The starting design was a 121-residue nanobody that sat with all three CDRs against a rhodanese domain-containing protein from leotiomyceta. The structures here were generated by a model, and the effects on binding were predicted from them, not measured.

Target sequence: MAIANSASSPAPWHAAYPAPRNSQPEAIRREDVLEIMKLGQNKAGKDYVLVDLRRNDHEGGTIHGSINLPAQNLYPTIPTLYAIFKAAGLSKIIWYCSSSKGRGTRAASWFADYIEDQKDEQMQSLVLVEGIKG

Starting nanobody: QVQLQESGGGLVQAGGSLRLSCTTSGFPKNYNLVSWFRQAPGEEREFVGAIFFSSGSTDYADSVKGRFTISRDNAKNTFYLQMNSLKTEDTAVYYCARKSVISAGPEFGVWGQGTQVTVSS

A model of the two together, with the target as the first chain:
């Protein structure tokens, strides 16, 4: 094929859903996640959750204790996820995929927008820089 | 380094107005909110108001609602607290703050040095 452009590519996994208002969510590095995990071990309970957005690309293993919620169906579930995370007392929601090049960023941004819509001053939505491969 | 610097404080008569600024540097543009707090002598810091990044929505403590307005100028990396109808009870050191990504829980971990506001009768 003379043209290897996106014209022959399937629709983006997020095509049915609106773009987030903020396309660049606050990011967190692997080192910082490790510090949060250490701090959580010093408390009676955790106040963060790691969300693995992969569906078919499990290379590089998983982060221990993460929840797998594939990105492809995430958007309509966000209000329910927020209610669950809020009831659980979680203040940091950390989103990741293989390389943070689309799924992690978009999921974190969608969730951050929802947090703002709720005027929630306690919860943060964060994307793991470079995903699990980093 | 992420830094916040407040300015614009001073002495003002009751009923007057004053505009505070919070200038940010090293601040990622993709934060979720910036908050204003104040602290009178011998008191704990109290929430004044906040502005959310993506929506621009604001939230205010009941004690200042209708009198104080938070706004921003993204080109100058600056946030403003417009204070109108000032009362002697508004006398305090005013701080702007944001959350640290590595702090436990919902606490703010990045603070400015504060700017004094004194409202005389």

Numbering runs sequentially along each chain rather than by an antibody scheme. CDR1 lay along the target's Q24 to E26 loop, while CDR2 covered the helix bearing D113 and E116 and the following loop, K119 to E121. CDR3 reached the target's E26, D32, D47, K92 and Q122. Each step made one or two swaps in the parent, meaning the best binder so far.

The first step was F53->S in CDR2, where the phenylalanine had rested against the target's N22. The predicted outcome for engagement of the target was essentially no change. S53 made a backbone hydrogen bond to the target's E116, while the binder's N30 lost its backbone pairing with target E26. The ring appeared dispensable, but the parent stayed.

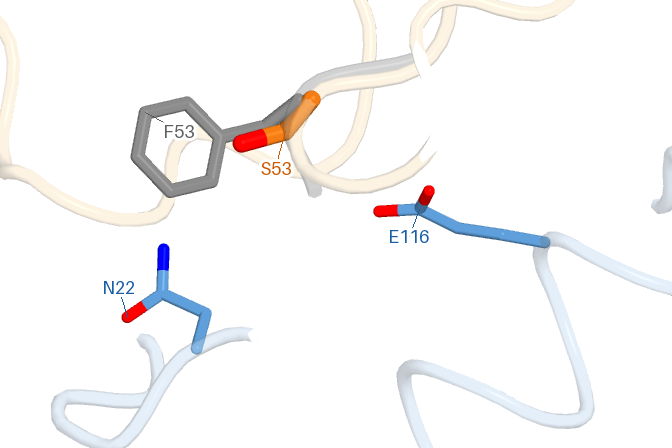
F53->S near target N22 and E116, with the old side chain gray, the new one orange and target residues blue. Dashes in these pictures mark polar contacts in a single prediction; the text goes by what most predictions agree on, which may be fewer bonds.

A104->P replaced a CDR3 alanine that had only grazed the target's L39, K43 and D47. Scored against the target, the variant showed a gain in predicted affinity and became the parent. P104 settled against target L39. Proline probably offered that leucine more nonpolar surface, and its ring may also have steadied the loop.

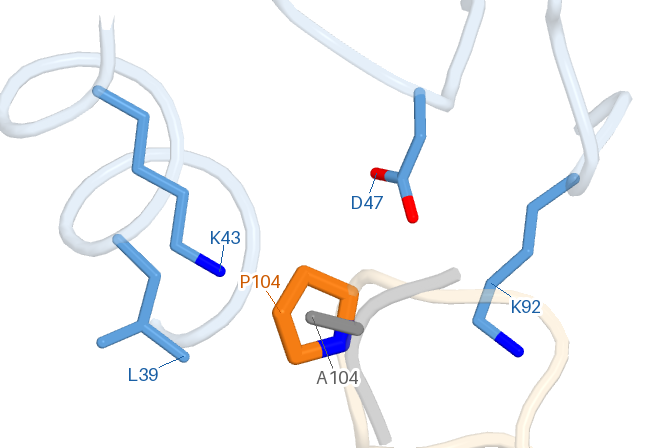
A104->P beside target L39, K43, D47 and K92.

N30->Y and G105->D came together. In CDR1, N30 had touched the target's N22, Q24 and P25 and hydrogen-bonded to the Q24 backbone; in CDR3, the G105 backbone had bonded to target D47. Were the binder to take on both, the expected result would be a large loss of binding. The variant could not be placed reliably and was dropped. An aspartate near target D47 might be repelled, and tyrosine might crowd CDR1, but the step did not separate the two.

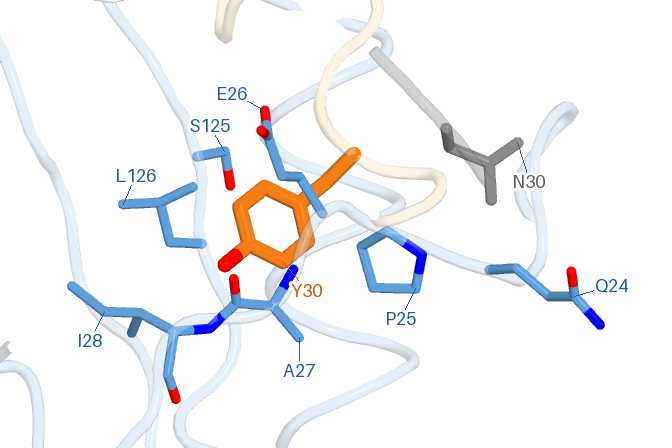
N30->Y laid onto the parent's pose, near target Q24, P25 and E26.

V101->L lengthened a CDR3 side chain that had leaned on the target's E26. The modelled complex bound far less tightly than the parent's. No dependable pose emerged to show new contacts. The site may have room only for a compact residue, and valine was kept.

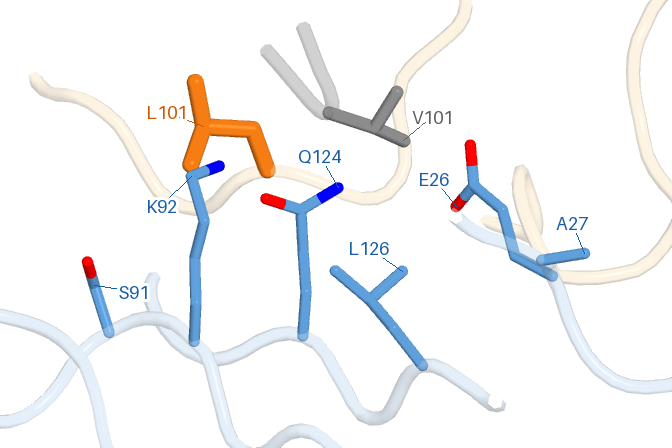
V101->L on the parent's pose, with target E26, K92, Q124 and L126.

S57->G removed a CDR2 side chain at a position that had only brushed the target's K119. The swap was scored, and the computed verdict was a large loss. The variant had no convincing placement. So faint a contact did not explain the drop, though glycine's flexibility may have unsettled the shape of CDR2.

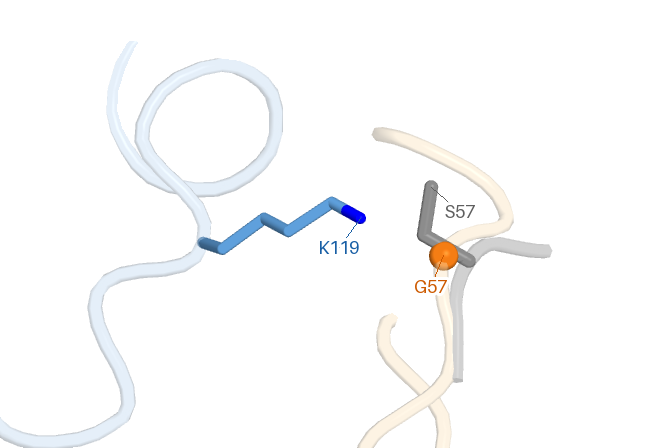
S57->G overlaid on the parent's pose, next to target K119.

S57->L put a larger, nonpolar residue in place of the same serine at the edge of target K119. For this binder, the swap was predicted to hinder binding severely, and again the pose was uncertain. With both a smaller and a larger residue faring badly, serine stayed; its role may have been to support the loop's conformation.

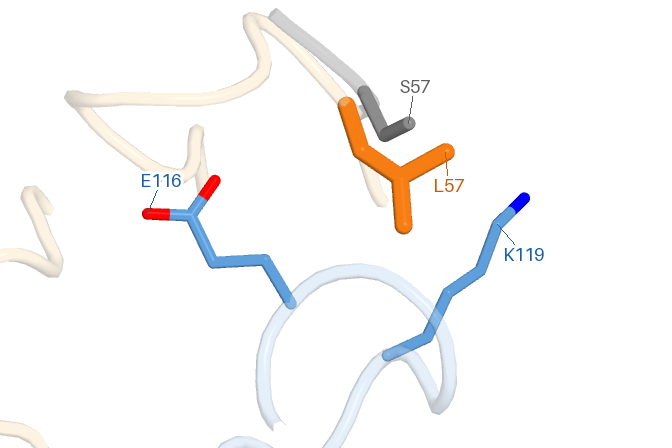
S57->L overlaid on the parent's pose, with target E116 and K119.

The next step combined N32->F in CDR1 with V101->P in CDR3. N32 had been in marginal contact with the target's E26, I115, E116 and M123, and V101 had rested on E26. The computed outcome for engagement of the target was about no change, so neither swap was carried forward. F32 only skimmed target E116, whereas P101 lay against the target's E26, I28 and L126 and made a backbone hydrogen bond to K92. The binder's Y31 gained contacts with target N22 and S109, but its S54 lost side-chain bonds to target D113 and E116, and its P104 left target L39. These gains and losses may have cancelled.

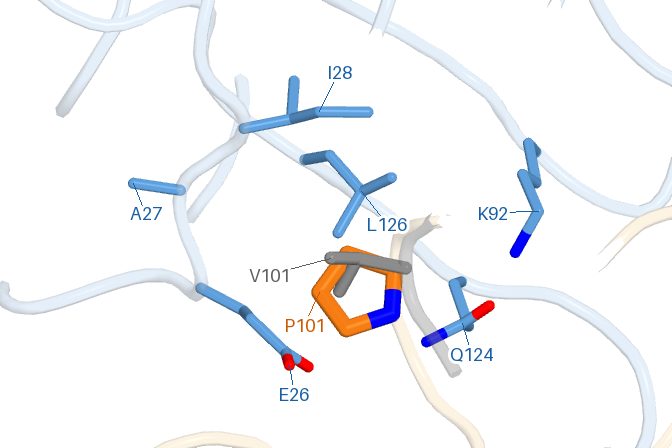
V101->P among target E26, I28, K92 and L126.

S54->K changed a CDR2 serine that had hydrogen-bonded to the target's D113 and E116, and to E116 through its backbone as well. Against the target, this variant showed a large loss in predicted affinity and was set aside. It gave no trustworthy pose. Lysine's charge might seem to suit two acidic residues, but its length probably could not fit where the loop ran so close to the helix.

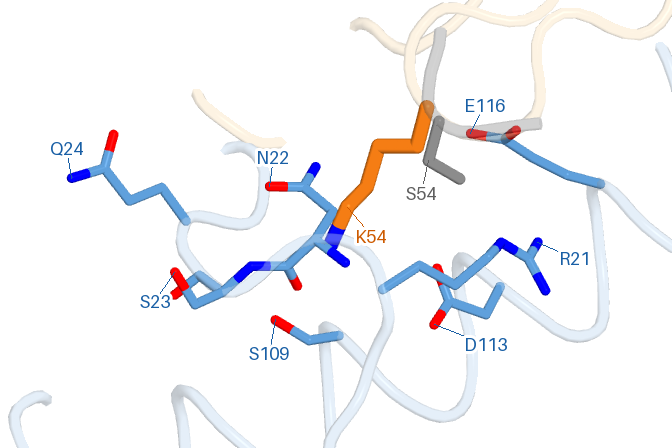
S54->K laid onto the parent's pose, near target N22, S109, D113 and E116.

P28->T altered a CDR1 proline that had no lasting contact with the target. Were the binder to take it on, the predicted result would be an improvement in binding, and so it joined P104 in the parent. T28 made no stable contact either, and the binder's N30 stopped touching target P25. The contacts did not account for the gain; releasing proline's backbone constraint may have let CDR1 relax.

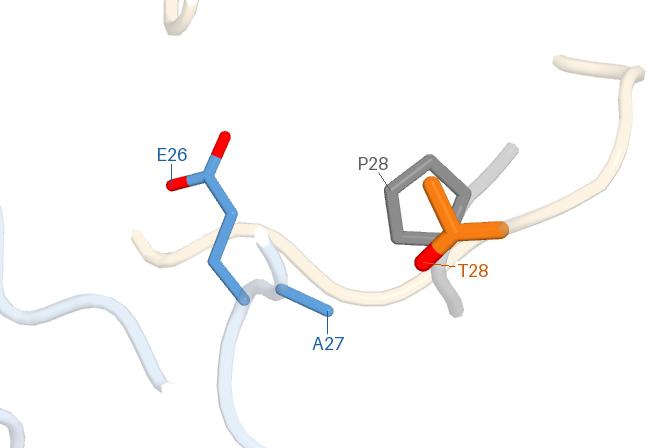
P28->T, shown with target E26 and A27.

R98->K exchanged one basic residue for another in CDR3, where arginine had formed a salt bridge with the target's E26. The resulting complex was predicted to bind about as tightly as the parent's, and arginine remained. K98 made the same salt bridge, suggesting that a positive charge within reach mattered more than the group carrying it.

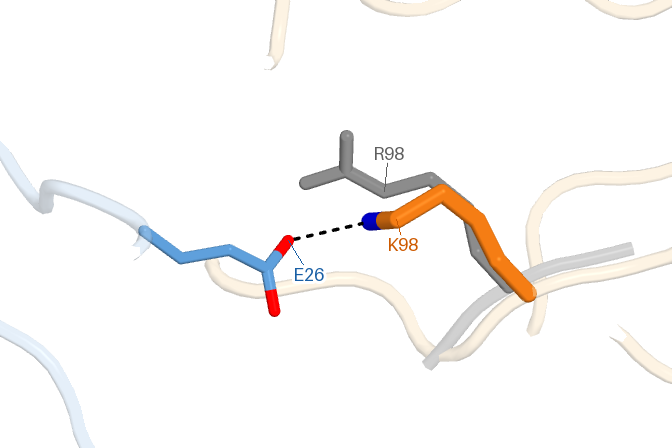
R98->K facing target E26.

F52->V shrank the CDR2 residue whose ring had lain across the target's E116, K119, D120 and E121. Once scored, it drew a predicted verdict of a heavy loss and was not kept. No reliable arrangement of the complex was found. Valine was probably too short to cover the surface where the target's helix gives way to a loop.

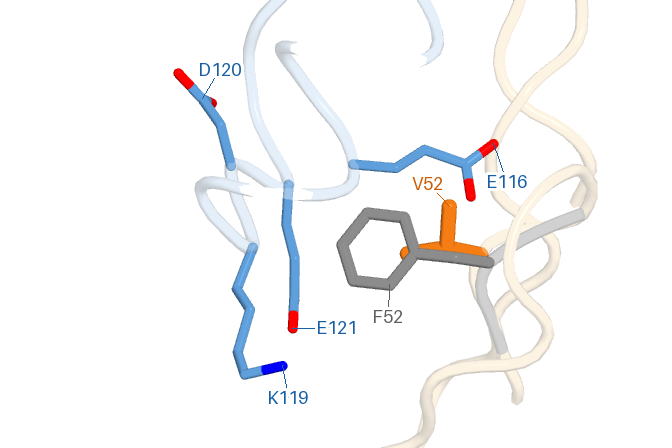
F52->V on the parent's pose, with target E116, K119, D120 and E121.

R98->N put a shorter, neutral residue in place of the arginine paired with target E26. For this binder, the swap was expected to hinder binding, and the parent stood. N98 held no steady contact, and the binder lost the bond from S100 to target K92 and the contact of P106 with target S91. New contacts from its F47, T58 and G105 apparently did not compensate. Set beside the lysine result, this pointed to the value of the salt bridge.

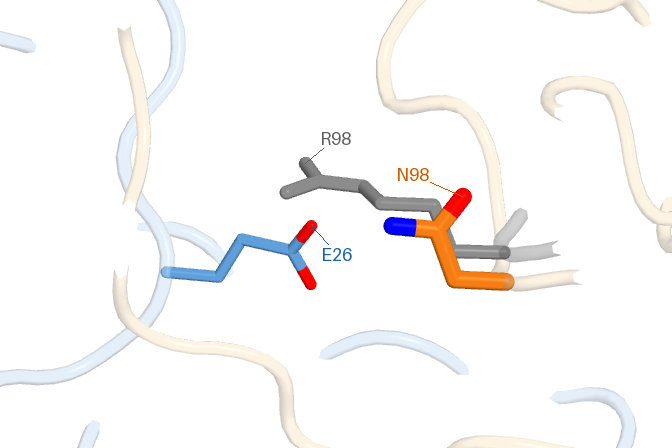
R98->N, shown with target E26.

N30->Y was then paired with F52->Y. The binder's N30 had touched target Q24 and bonded to its backbone, while F52 had covered target E116 and K119 to E121. The predicted outcome for engagement of the target was a large loss, and both were discarded. Y30 still touched Q24 but lacked the hydrogen bond. Y52 kept E116 and K119 and bonded to the K119 backbone, but gave up D120 and E121. Elsewhere, the binder's F27 met target R29, and G105 switched its backbone bond from target K92 to S91. This step alone could not assign the loss to either swap.

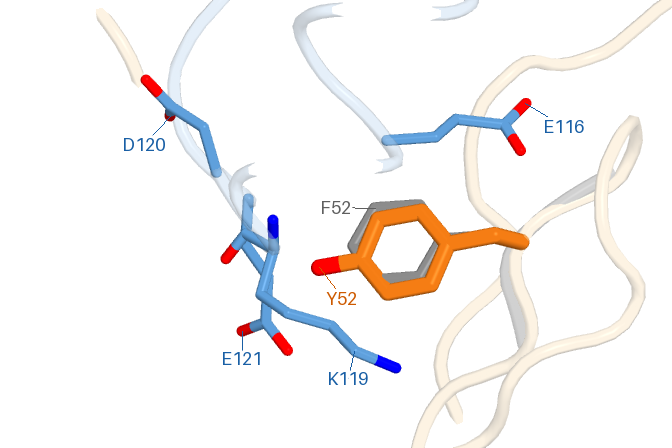
F52->Y from the paired swap, beside target E116, K119, D120 and E121.

F52->Y on its own added just a hydroxyl to the ring spanning target E116 to E121. The complex with this variant was computed to bind far less tightly than the parent's. Y52 again bonded to the target's K119 backbone and lost D120 and E121, although the binder's V101 gained contact with target I28. This swap was therefore enough for a large drop, perhaps because accommodating the hydroxyl shifted the ring off part of its seat. Phenylalanine stayed.

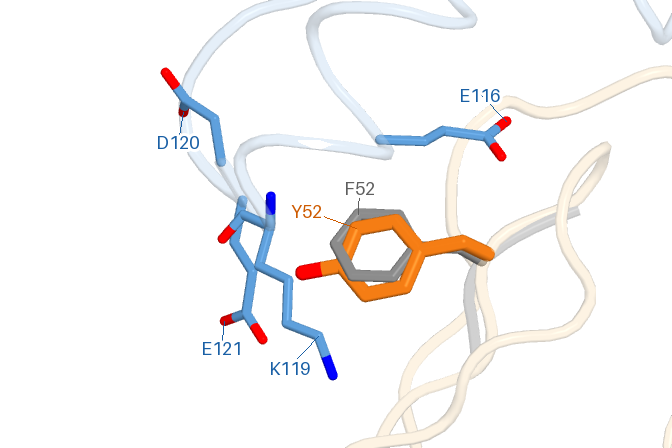
F52->Y alone, beside target E116, K119, D120 and E121.

P104->A restored the starting residue in CDR3, where the proline had by now formed a backbone hydrogen bond to the target's S91. Scored against the target, the variant lost predicted affinity. A104 lacked that bond and made only glancing contact with target L39 and D47. This agreed with the idea that proline held the loop in a useful shape, and it was retained.

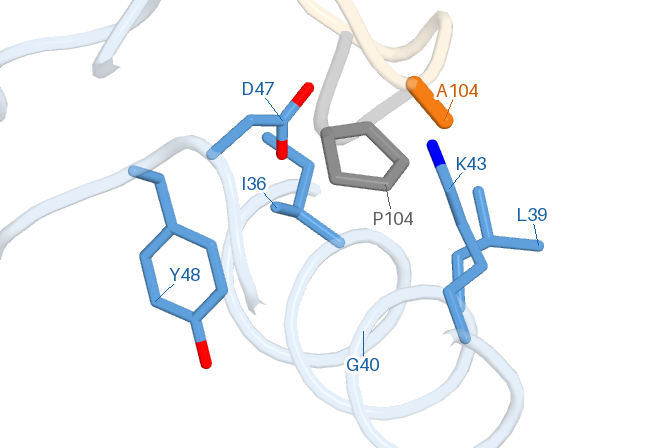
P104->A near target I36, L39, K43 and D47.

K29->G and Y31->P changed the residues on either side of the binder's N30. K29 had made no consistent contact, and Y31 had scarcely reached the target's E26. With both taken on, the modelled result was an improvement in binding, and the pair was carried forward. G29 lightly touched target Q24 to E26, and P31 grazed E26. Between them, N30 gained a hydrogen bond to target N22 and a backbone pairing with Q24. The swaps may have reshaped CDR1 to present N30 better, though neither could be credited alone.

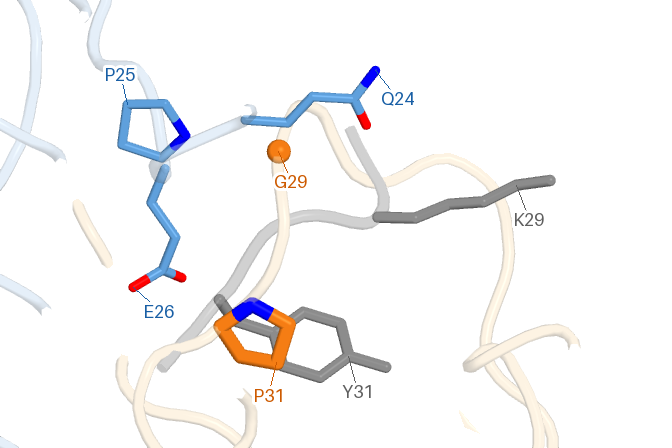
Y31->P and K29->G along target Q24, P25 and E26.

F52->V was combined with R98->F, replacing both the ring over target E116 to E121 and the arginine bridged to target E26. The pair was scored, and the predicted verdict was a large loss, leaving the parent in place. No pose could be assigned with confidence. The result fitted the earlier losses from valine at 52 and a neutral residue at 98, though their shares here were unknown.

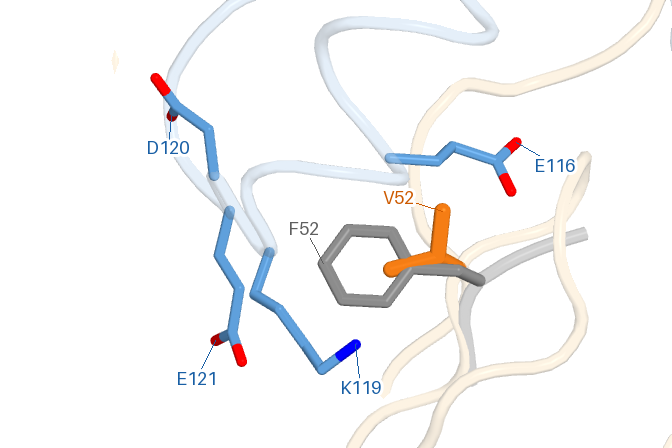
F52->V from the paired swap, laid onto the parent's pose with target E116, K119, D120 and E121.

The best design overall carried P28->T, K29->G, Y31->P and A104->P. Its predicted binding ranked far above that of the start, and its interface was modelled with moderate confidence.

Final nanobody: QVQLQESGGGLVQAGGSLRLSCTTSGFTGNPNLVSWFRQAPGEEREFVGAIFFSSGSTDYADSVKGRFTISRDNAKNTFYLQMNSLKTEDTAVYYCARKSVISPGPEFGVWGQGTQVTVSS

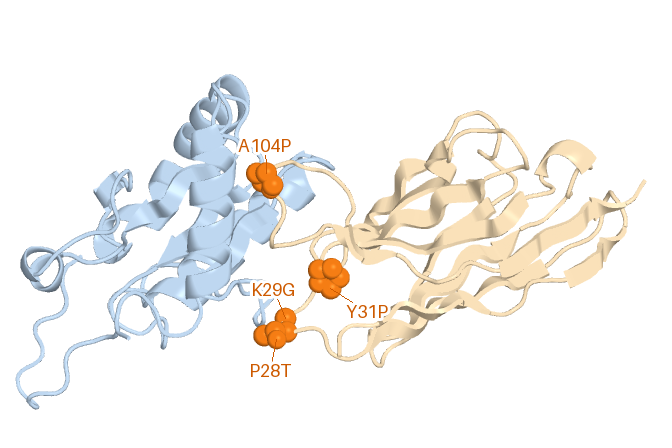
The whole final complex, with the target pale blue, the binder pale orange and side chains that differ from the start as orange spheres.

Against this target, the predictions favored a binder with phenylalanine at 52 to cover the end of the target's E116 helix, and arginine or lysine at 98 to pair with target E26. They favored keeping the small serines at 54, against that helix, and at 57, despite its slight contact, while 53 accepted either phenylalanine or serine. In CDR3 they preferred a compact nonpolar residue at 101 and proline at 104, next to target L39 and S91. In CDR1 they preferred threonine at 28 and a glycine and proline flanking N30, which hydrogen-bonded to the target's N22 to Q24 loop. The swaps to avoid, by the same predictions, were valine or tyrosine at 52, lysine at 54, glycine or leucine at 57, an uncharged residue at 98, leucine at 101, and tyrosine at 30 together with aspartate at 105.